Designing a minibinder against a DUF2147 domain-containing protein

The target was a DUF2147 domain-containing protein from Sphingomonadaceae.

Target sequence: MGQAGTNGPGGRRWRVIATAGMALLAGNGAAAAQGNEAVYGVWSNAKGTLHVQTAACGEKLCGSVVWATDKAKTDSLKGGVTHLVGTQLLQEYRRTGTNSWAGRVFVPDMGRTFSSRIQRLPSGELKISGCLVGGLICKSQTWHRVP

Starting binder sequence: MSKKEEFEKYIKIYKELKELKEELKKAAEEDIDDEKIEKYLIRFYEIINKLFGDDDDDDEVDFNYTPENAVPKLIEATEEYEGIAEKYIKRLAQ

Backbone model:
Amino acid sequence: MGQAGTNGPGGRRWRVIATAGMALLAGNGAAAAQGNEAVYGVWSNAKGTLHVQTAACGEKLCGSVVWATDKAKTDSLKGGVTHLVGTQLLQEYRRTGTNSWAGRVFVPDMGRTFSSRIQRLPSGELKISGCLVGGLICKSQTWHRVP
Amino acid sequence: MSKKEEFEKYIKIYKELKELKEELKKAAEEDIDDEKIEKYLIRFYEIINKLFGDDDDDDEVDFNYTPENAVPKLIEATEEYEGIAEKYIKRLAQ
């Protein structure tokens, strides 16, 4: 952080280091992209072997593993994933409609990412798909919110 | 599963992908209907399930294609997954 000395602006008001930092922290709502807030939370896959926490990543939606069974951790080694908890599975989803997002999903067992869609169902569940062949074939699962 | 059985499984998958690819190349020269396109998509999907051994029964499968994009994209996909199967075969042959 040694950026105290930028001289481009004639006004040092731009150097609001102390106040800007604190005031911007109060802007938590600004970090939530429009409409993404509905799907923030912790979600379990259908088998109950993984919990994924969704959150903002800039203006996009991302999700990382926060809990996994020992079997899931062992299986992820097949794809070269040695630290499954903390791994970002849901990557840079952009909102495509009121209840829909498109992005990429990382599948730890395969060590590969796929194009993906998320759909928020009327039930409050998430339908998450991984797509092959440029989106021609999609496999999907329904994920449930963890209380 | 024995190393020999696993090796034979990937050899069979590799052959199935090559056969599908050759059929797709011929199909690309024809005007095929949606029914034939869907049969190729299903066949590809079934092969890929064998390759990864996924036992998740909750998966749903949807097909999203146009007449123009299905066959060319399937050819590209079969080539990609041939490479994956070949990689597994080479690993087991050591």

All structures and binding effects here are computed estimates that only experiments could confirm.

1. Y45D/D57F ranked better than the starting design and became the baseline. In the binder's second helix, Tyr45 had packed against target Lys139, whereas Asp45 formed a salt bridge with it, and binder Asn49 added a hydrogen bond to the same lysine. In the following loop, Asp57 had no steady partner, and Phe57 only grazed target Ser140 and Gln141. Charge pairing is a plausible reason for the gain, though neither mutation was tested alone.

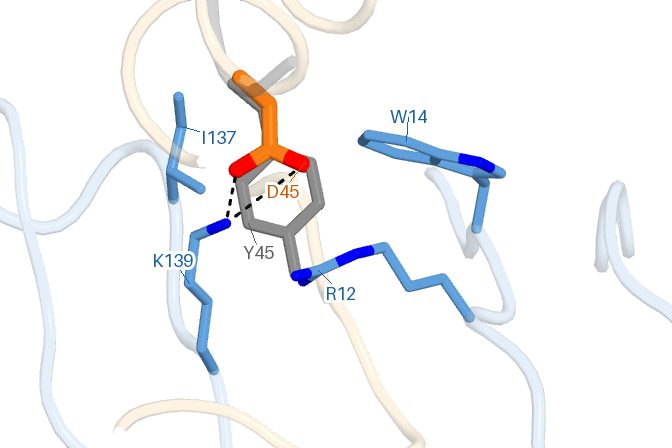
Y45D near target Trp14, Ile137 and Lys139, with the old binder overlaid on the new pose; in close-ups the old side chain is gray, the new one orange and target residues blue. Here and below, any dashes link polar atoms that lie close in one sampled model; the discussion ignores those that don't recur across predictions.

2. I48R/F63L scored far below the baseline. Ile48, in the second helix, had lightly touched target Leu132, and Phe63, in the binder's strand, had packed against target Ile137. The variant could not be placed reliably on the target. A charge beside a hydrophobic patch or the loss of the aromatic ring could each have been responsible.

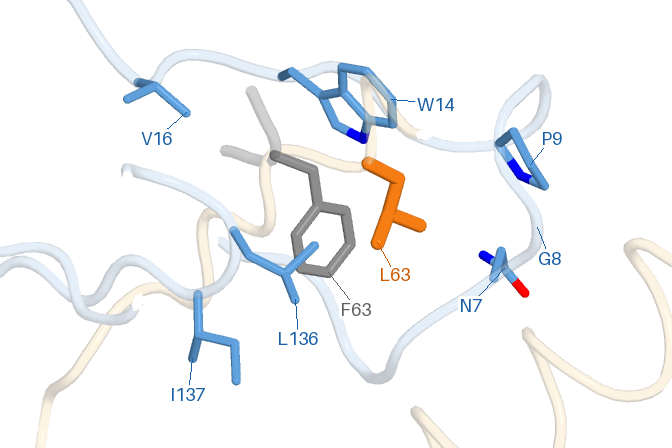
F63L with target Trp14, Val16, Leu136 and Ile137 among its neighbours.

3. F57M/K73I was a much poorer predicted binder. Loop residue Phe57 had brushed target Ser140 and Gln141, while Lys73, in the third helix, had rested on target Leu136. No dependable binding mode emerged. Isoleucine branches close to the backbone and may have fitted this helical site badly, but its effect could not be separated from that of losing the phenylalanine.

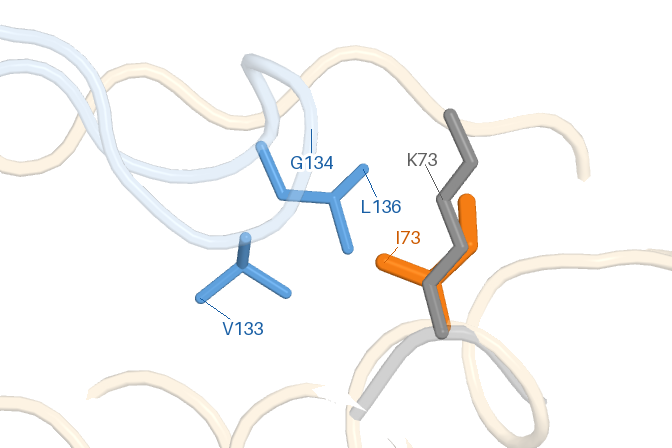
K73I overlaid on the earlier design's pose, beside target Val133, Gly134 and Leu136.

4. K87Q ranked about level with the baseline and was not kept. Neither lysine nor glutamine at this third-helix position made a steady contact with the target, which probably explains the indifference. Elsewhere, binder Phe52 lost its packing against target Leu132 without evident cost.

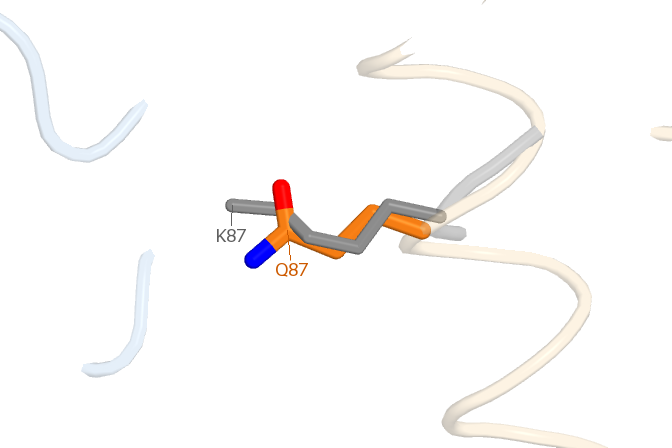
K87Q, with no target residue close enough to be drawn.

5. E60R/F63Y was far less likely to bind, by the model. Both positions lay in the binder's strand, where Glu60 had formed a salt bridge with target Lys127 and a backbone hydrogen bond with target Ser140, and Phe63 had covered target Ile137. The variant's placement was uncertain. Arginine would bring like charges together, and tyrosine would add a hydroxyl to a hydrophobic contact, so either could have hurt.

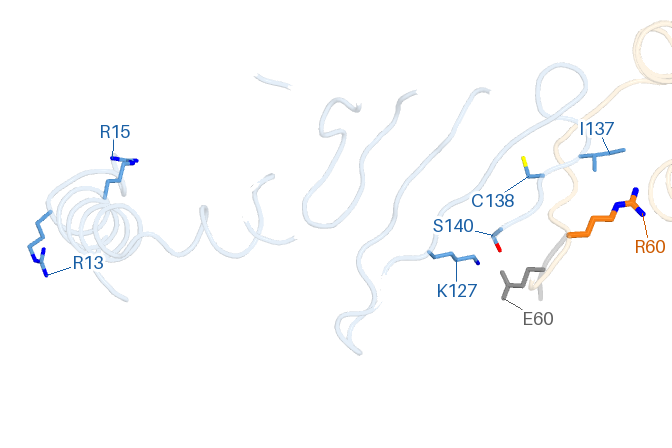
E60R near target Arg13, Arg15, Lys127 and Ser140.

6. E60V scored below the baseline. Valine generally suits strands, but here it made only glancing contact with target Cys138, Lys139 and Ser140. Both the salt bridge to target Lys127 and the backbone bond to Ser140 were gone. The acidic side chain may therefore have helped hold the two strands together.

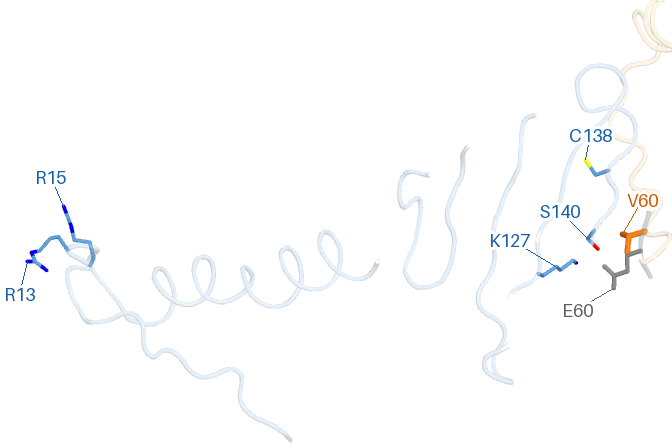
E60V beside target Lys127, Cys138 and Ser140.

7. D56E left predicted binding essentially unchanged, and the baseline stayed. Asp56, in the binder's acidic loop, had no steady partner, while Glu56 made a backbone-mediated hydrogen bond to target Gln141. Binder Phe52 again left target Leu132. The longer side chain kept the same charge, and the added bond brought no net benefit.

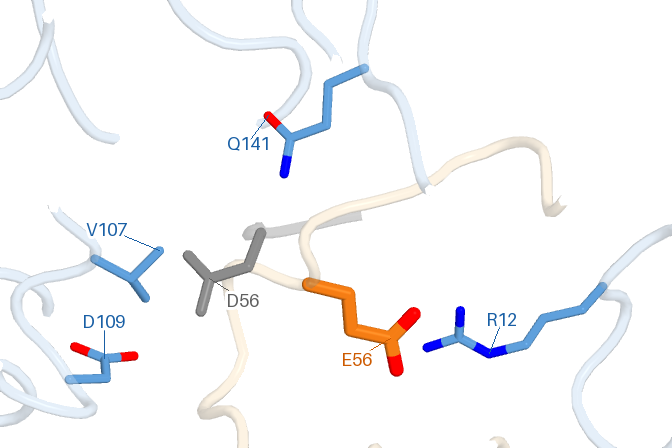
D56E near target Arg12, Asp109 and Gln141.

8. D45E was predicted to destabilize the complex. From the second helix, Glu45 kept the aspartate's salt bridge to target Lys139 and also packed against target Ile137. These contacts did not explain the decline. One possibility is that the shorter aspartate held the charge in place with less flexibility to give up.

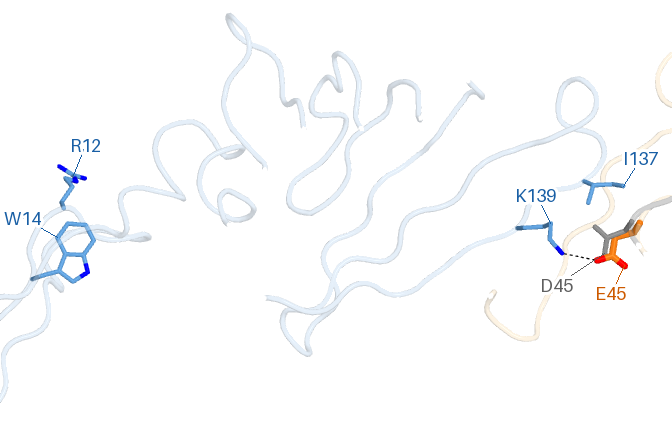
D45E with target Arg12, Trp14, Ile137 and Lys139.

9. E60Y ranked worse than the baseline. Tyrosine removed the strand's charge partner for target Lys127, and the modelled arrangement was too uncertain for new contacts to be read. Arginine, valine and tyrosine differ greatly, yet all appeared here in poorer variants, suggesting that the missing negative charge was the common problem.

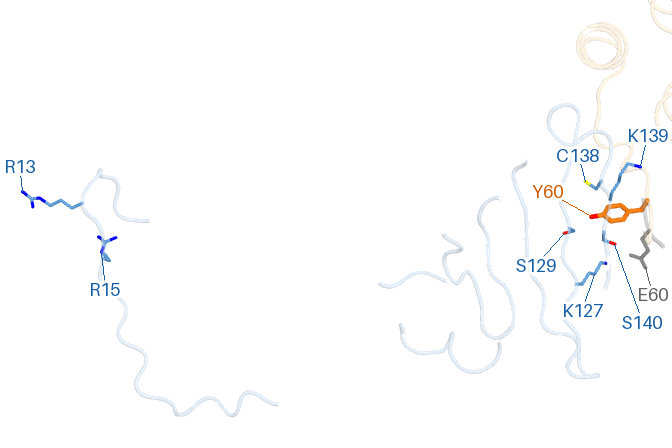
E60Y near target Arg15, Lys127, Cys138 and Ser140.

10. D55E/K87Q/R91F scored far above the baseline and replaced it. In the loop, Asp55 had packed against target Lys47, whereas Glu55 hydrogen-bonded to target Gln141 and, through the backbone, to target Arg12. In the third helix, position 87 had been out of contact, but Gln87 now bonded to target Arg112 and the backbone of target Lys78 and Met110. Nearby, Phe91 traded the arginine's bond to the Lys78 backbone for packing on target Leu77 and Lys78.

The binder shifted, and Glu60 replaced Asp62 as the backbone partner of target Cys138. Since K87Q alone had been neutral, the aromatic ring may have seated the helix where glutamine could reach the target, although no single mutation could be credited.

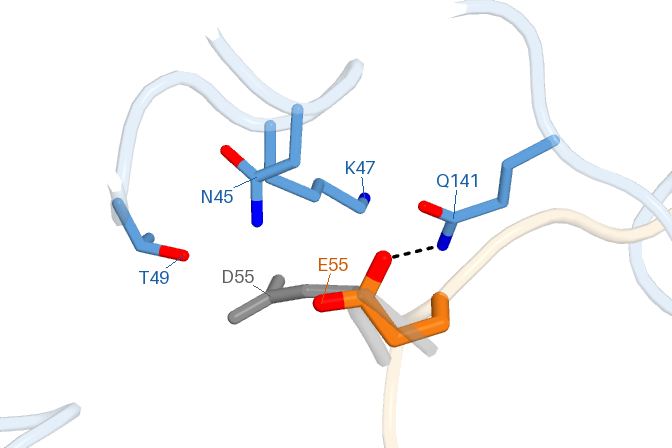
D55E among target Asn45, Lys47, Thr49 and Gln141.

11. D45E/D56A ranked far worse than the new baseline. In the second helix, Glu45 preserved the salt bridge to target Lys139 but lost the aspartate's packing on target Trp14 and Ile137. In the loop, Ala56 exchanged several faint contacts for a backbone-mediated bond to target Gln141. The binder moved, breaking its strand's backbone bond from Glu60 to target Cys138 and bringing its Glu55 near the like-charged target Asp109. D45E had already scored lower alone, so it probably contributed, while the alanine's share remained unknown.

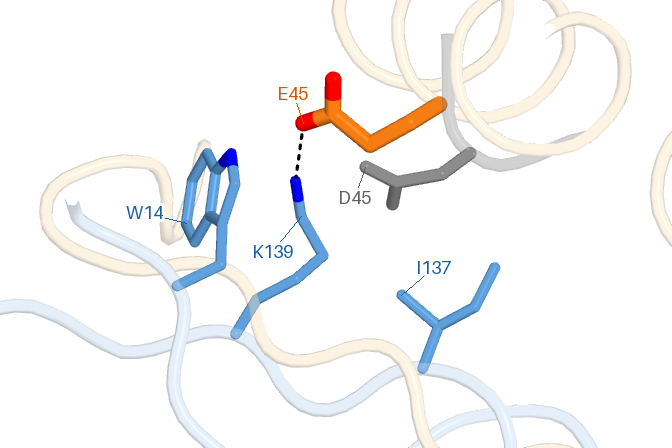
D45E beside target Trp14, Ile137 and Lys139.

12. K73L was a better predicted binder and was carried forward. Both lysine and leucine packed from the third helix against target Val133 and Leu136. Leucine plausibly suited this hydrophobic pair because it carries no charge and favors helices more than the isoleucine tried earlier. The pose also shifted: binder Glu38 and Ile42 reached target Val16 and Trp14, while salt bridges from binder Asp59 to target Lys139 and from binder Glu60 to target Lys127 were lost. The gain may thus have been more than local.

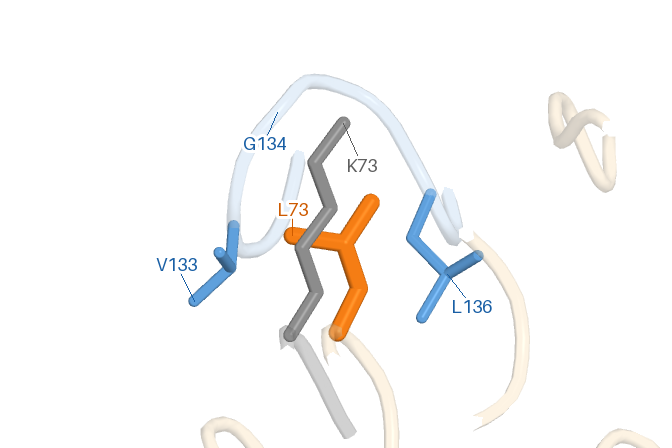
K73L next to target Val133, Gly134 and Leu136.

13. V61I scored below the baseline. In the binder's strand, Val61 had packed on target Trp14 and made backbone hydrogen bonds with target Arg13 and Arg15. Ile61 instead lay against target Ile137 and Lys139. The binder shifted, and its Leu41 came away from target Leu136 and Ile137. Even one extra carbon seemed enough to disturb the surrounding fit.

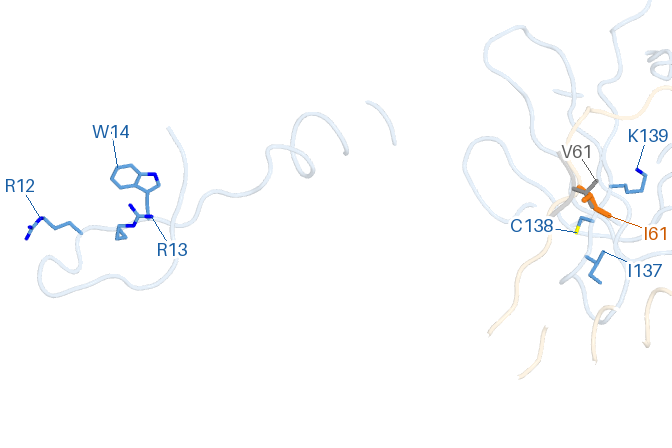
V61I among target Arg13, Trp14, Ile137 and Lys139.

14. V61I/E80T/Y88L was less likely to bind, by the model. Ile61 repeated the strand's switch of partners, and binder Leu41 again lost its packing. In the third helix, Glu80 had skimmed target Arg112 and Val133, whereas Thr80 packed on target Leu132. Tyr88 had spanned target Lys78, Asp109 and Met110 and bonded to the Asp109 backbone, but Leu88 reached only Lys78. Because V61I was unfavorable by itself, the effects of the other two mutations were unclear.

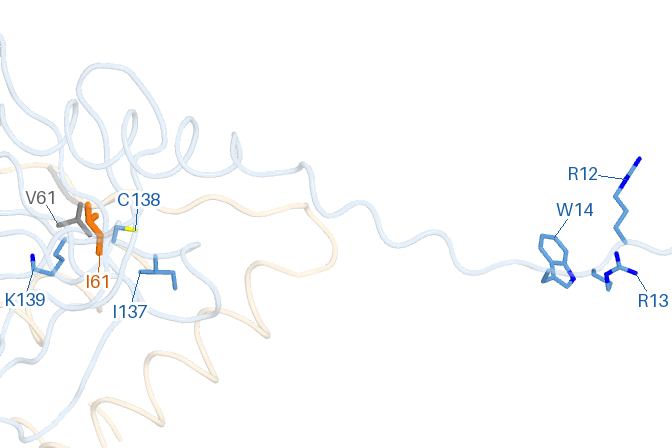
V61I in the triple variant, near target Trp14, Ile137, Cys138 and Lys139.

15. L51R was predicted to destabilize the complex greatly. Leu51, in the second helix, had only just reached target Met110, and Arg51 found no steady partner. Binder Tyr10 lost a hydrogen bond to target Lys78, and binder Phe52 left target Lys139. The leucine's own slight contact hardly explained so large a drop. It may have supported the helix packing that positioned other side chains.

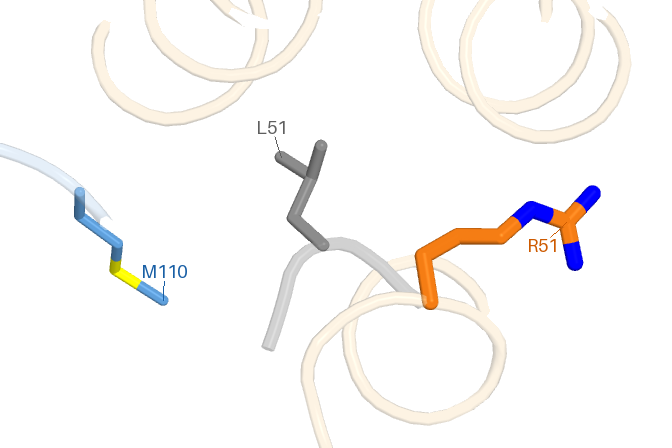
L51R beside target Met110.

16. Y88M ranked worse. From the third helix, methionine still packed on target Lys78 and Met110, but it lost the tyrosine's packing and hydrogen bond at target Asp109. Salt bridges from binder Asp54 to target Lys47 and from binder Glu60 to target Arg15 also disappeared. Like leucine before it, methionine lacked the ring and hydroxyl that seemed to suit this partly polar site.

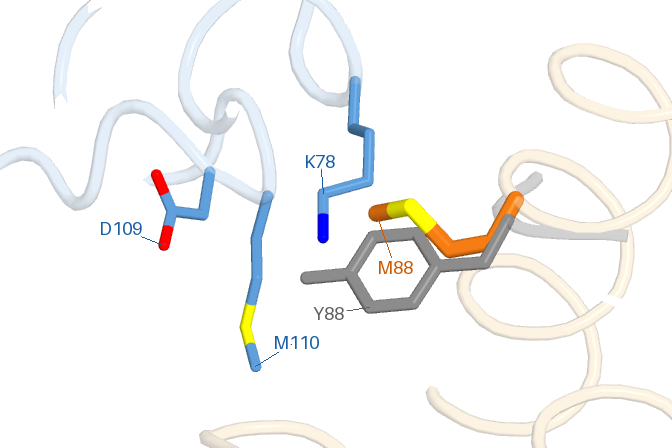
Y88M with target Lys78, Asp109 and Met110.

17. Y81F scored above the baseline and was kept. Tyr81, in the third helix, had packed on target Met110 and Leu132, and Phe81 retained both while adding target Phe114. Removing the hydroxyl probably let the ring settle into this hydrophobic patch without burying a polar group. Elsewhere, binder Glu55 gained packing on target Lys47, while hydrogen bonds from binder Tyr10 to target Lys78 and from binder Asp58 to the backbone of target Thr142 were lost.

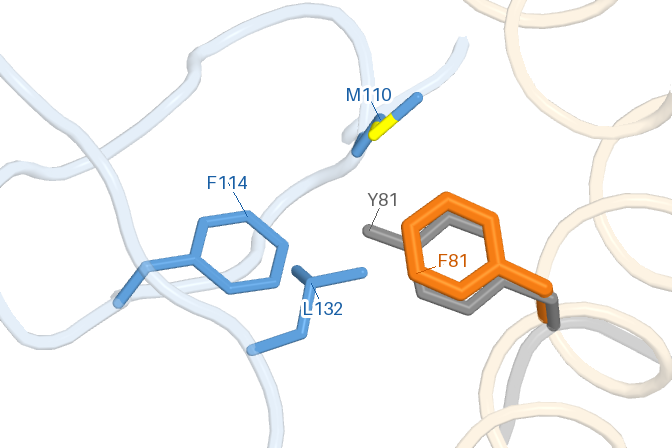
Y81F against target Met110, Phe114 and Leu132.

This last variant was the best overall. It carried Y45D/D55E/D57F/K73L/Y81F/K87Q/R91F, ranked far better than the starting design and had a confidently predicted interface.

Final binder sequence: MSKKEEFEKYIKIYKELKELKEELKKAAEEDIDDEKIEKYLIRFDEIINKLFGDEDFDDEVDFNYTPENAVPLLIEATEEFEGIAEQYIKFLAQ

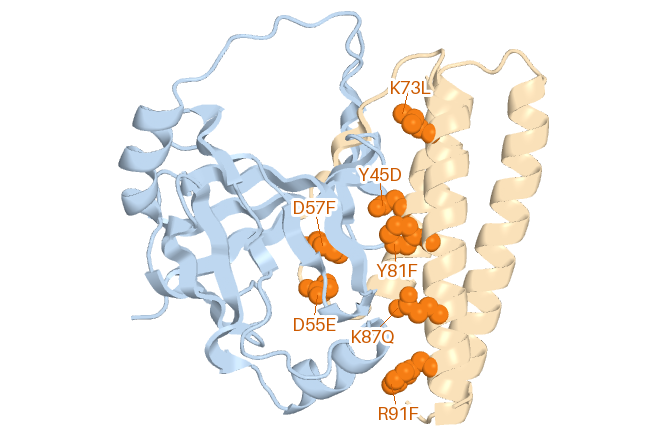
The whole final complex, with the target pale blue, the binder pale orange and side chains that differ from the start as orange spheres.

The predictions favored hydrophobic cover for target Met110, Phe114, Leu132, Val133, Leu136 and Ile137. Binder Leu41, Phe44, Phe52, Phe63, Leu73, Ala77, Phe81 and Ile84 supplied much of it, with single mutations supporting leucine at 73 and phenylalanine at 81. Further along the third helix, binder Tyr88 offered both a ring and a hydroxyl to the surface around target Asp109. Binder Gln87 added hydrogen bonds and Phe91 packed on target Leu77 and Lys78, though these two were favored only as part of a combination.

The polar part of the modelled interface rested on backbone pairing, from binder Asp58, Asp62 and Asn64 to target Ser140, Cys138 and Leu136, and on acidic side chains facing lysines. Binder Asp45 met target Lys139, while binder Asp54 and Glu55 met target Lys47. Glutamate was also preferred at 60 when tested, although it had no steady contact in the final model.

The predictions argued against lengthening binder Asp45, enlarging Val61, removing the charge of Glu60, making Tyr88 aliphatic or putting arginine at 51. Replacements of binder Phe63 also fared badly, but were only tested alongside other mutations.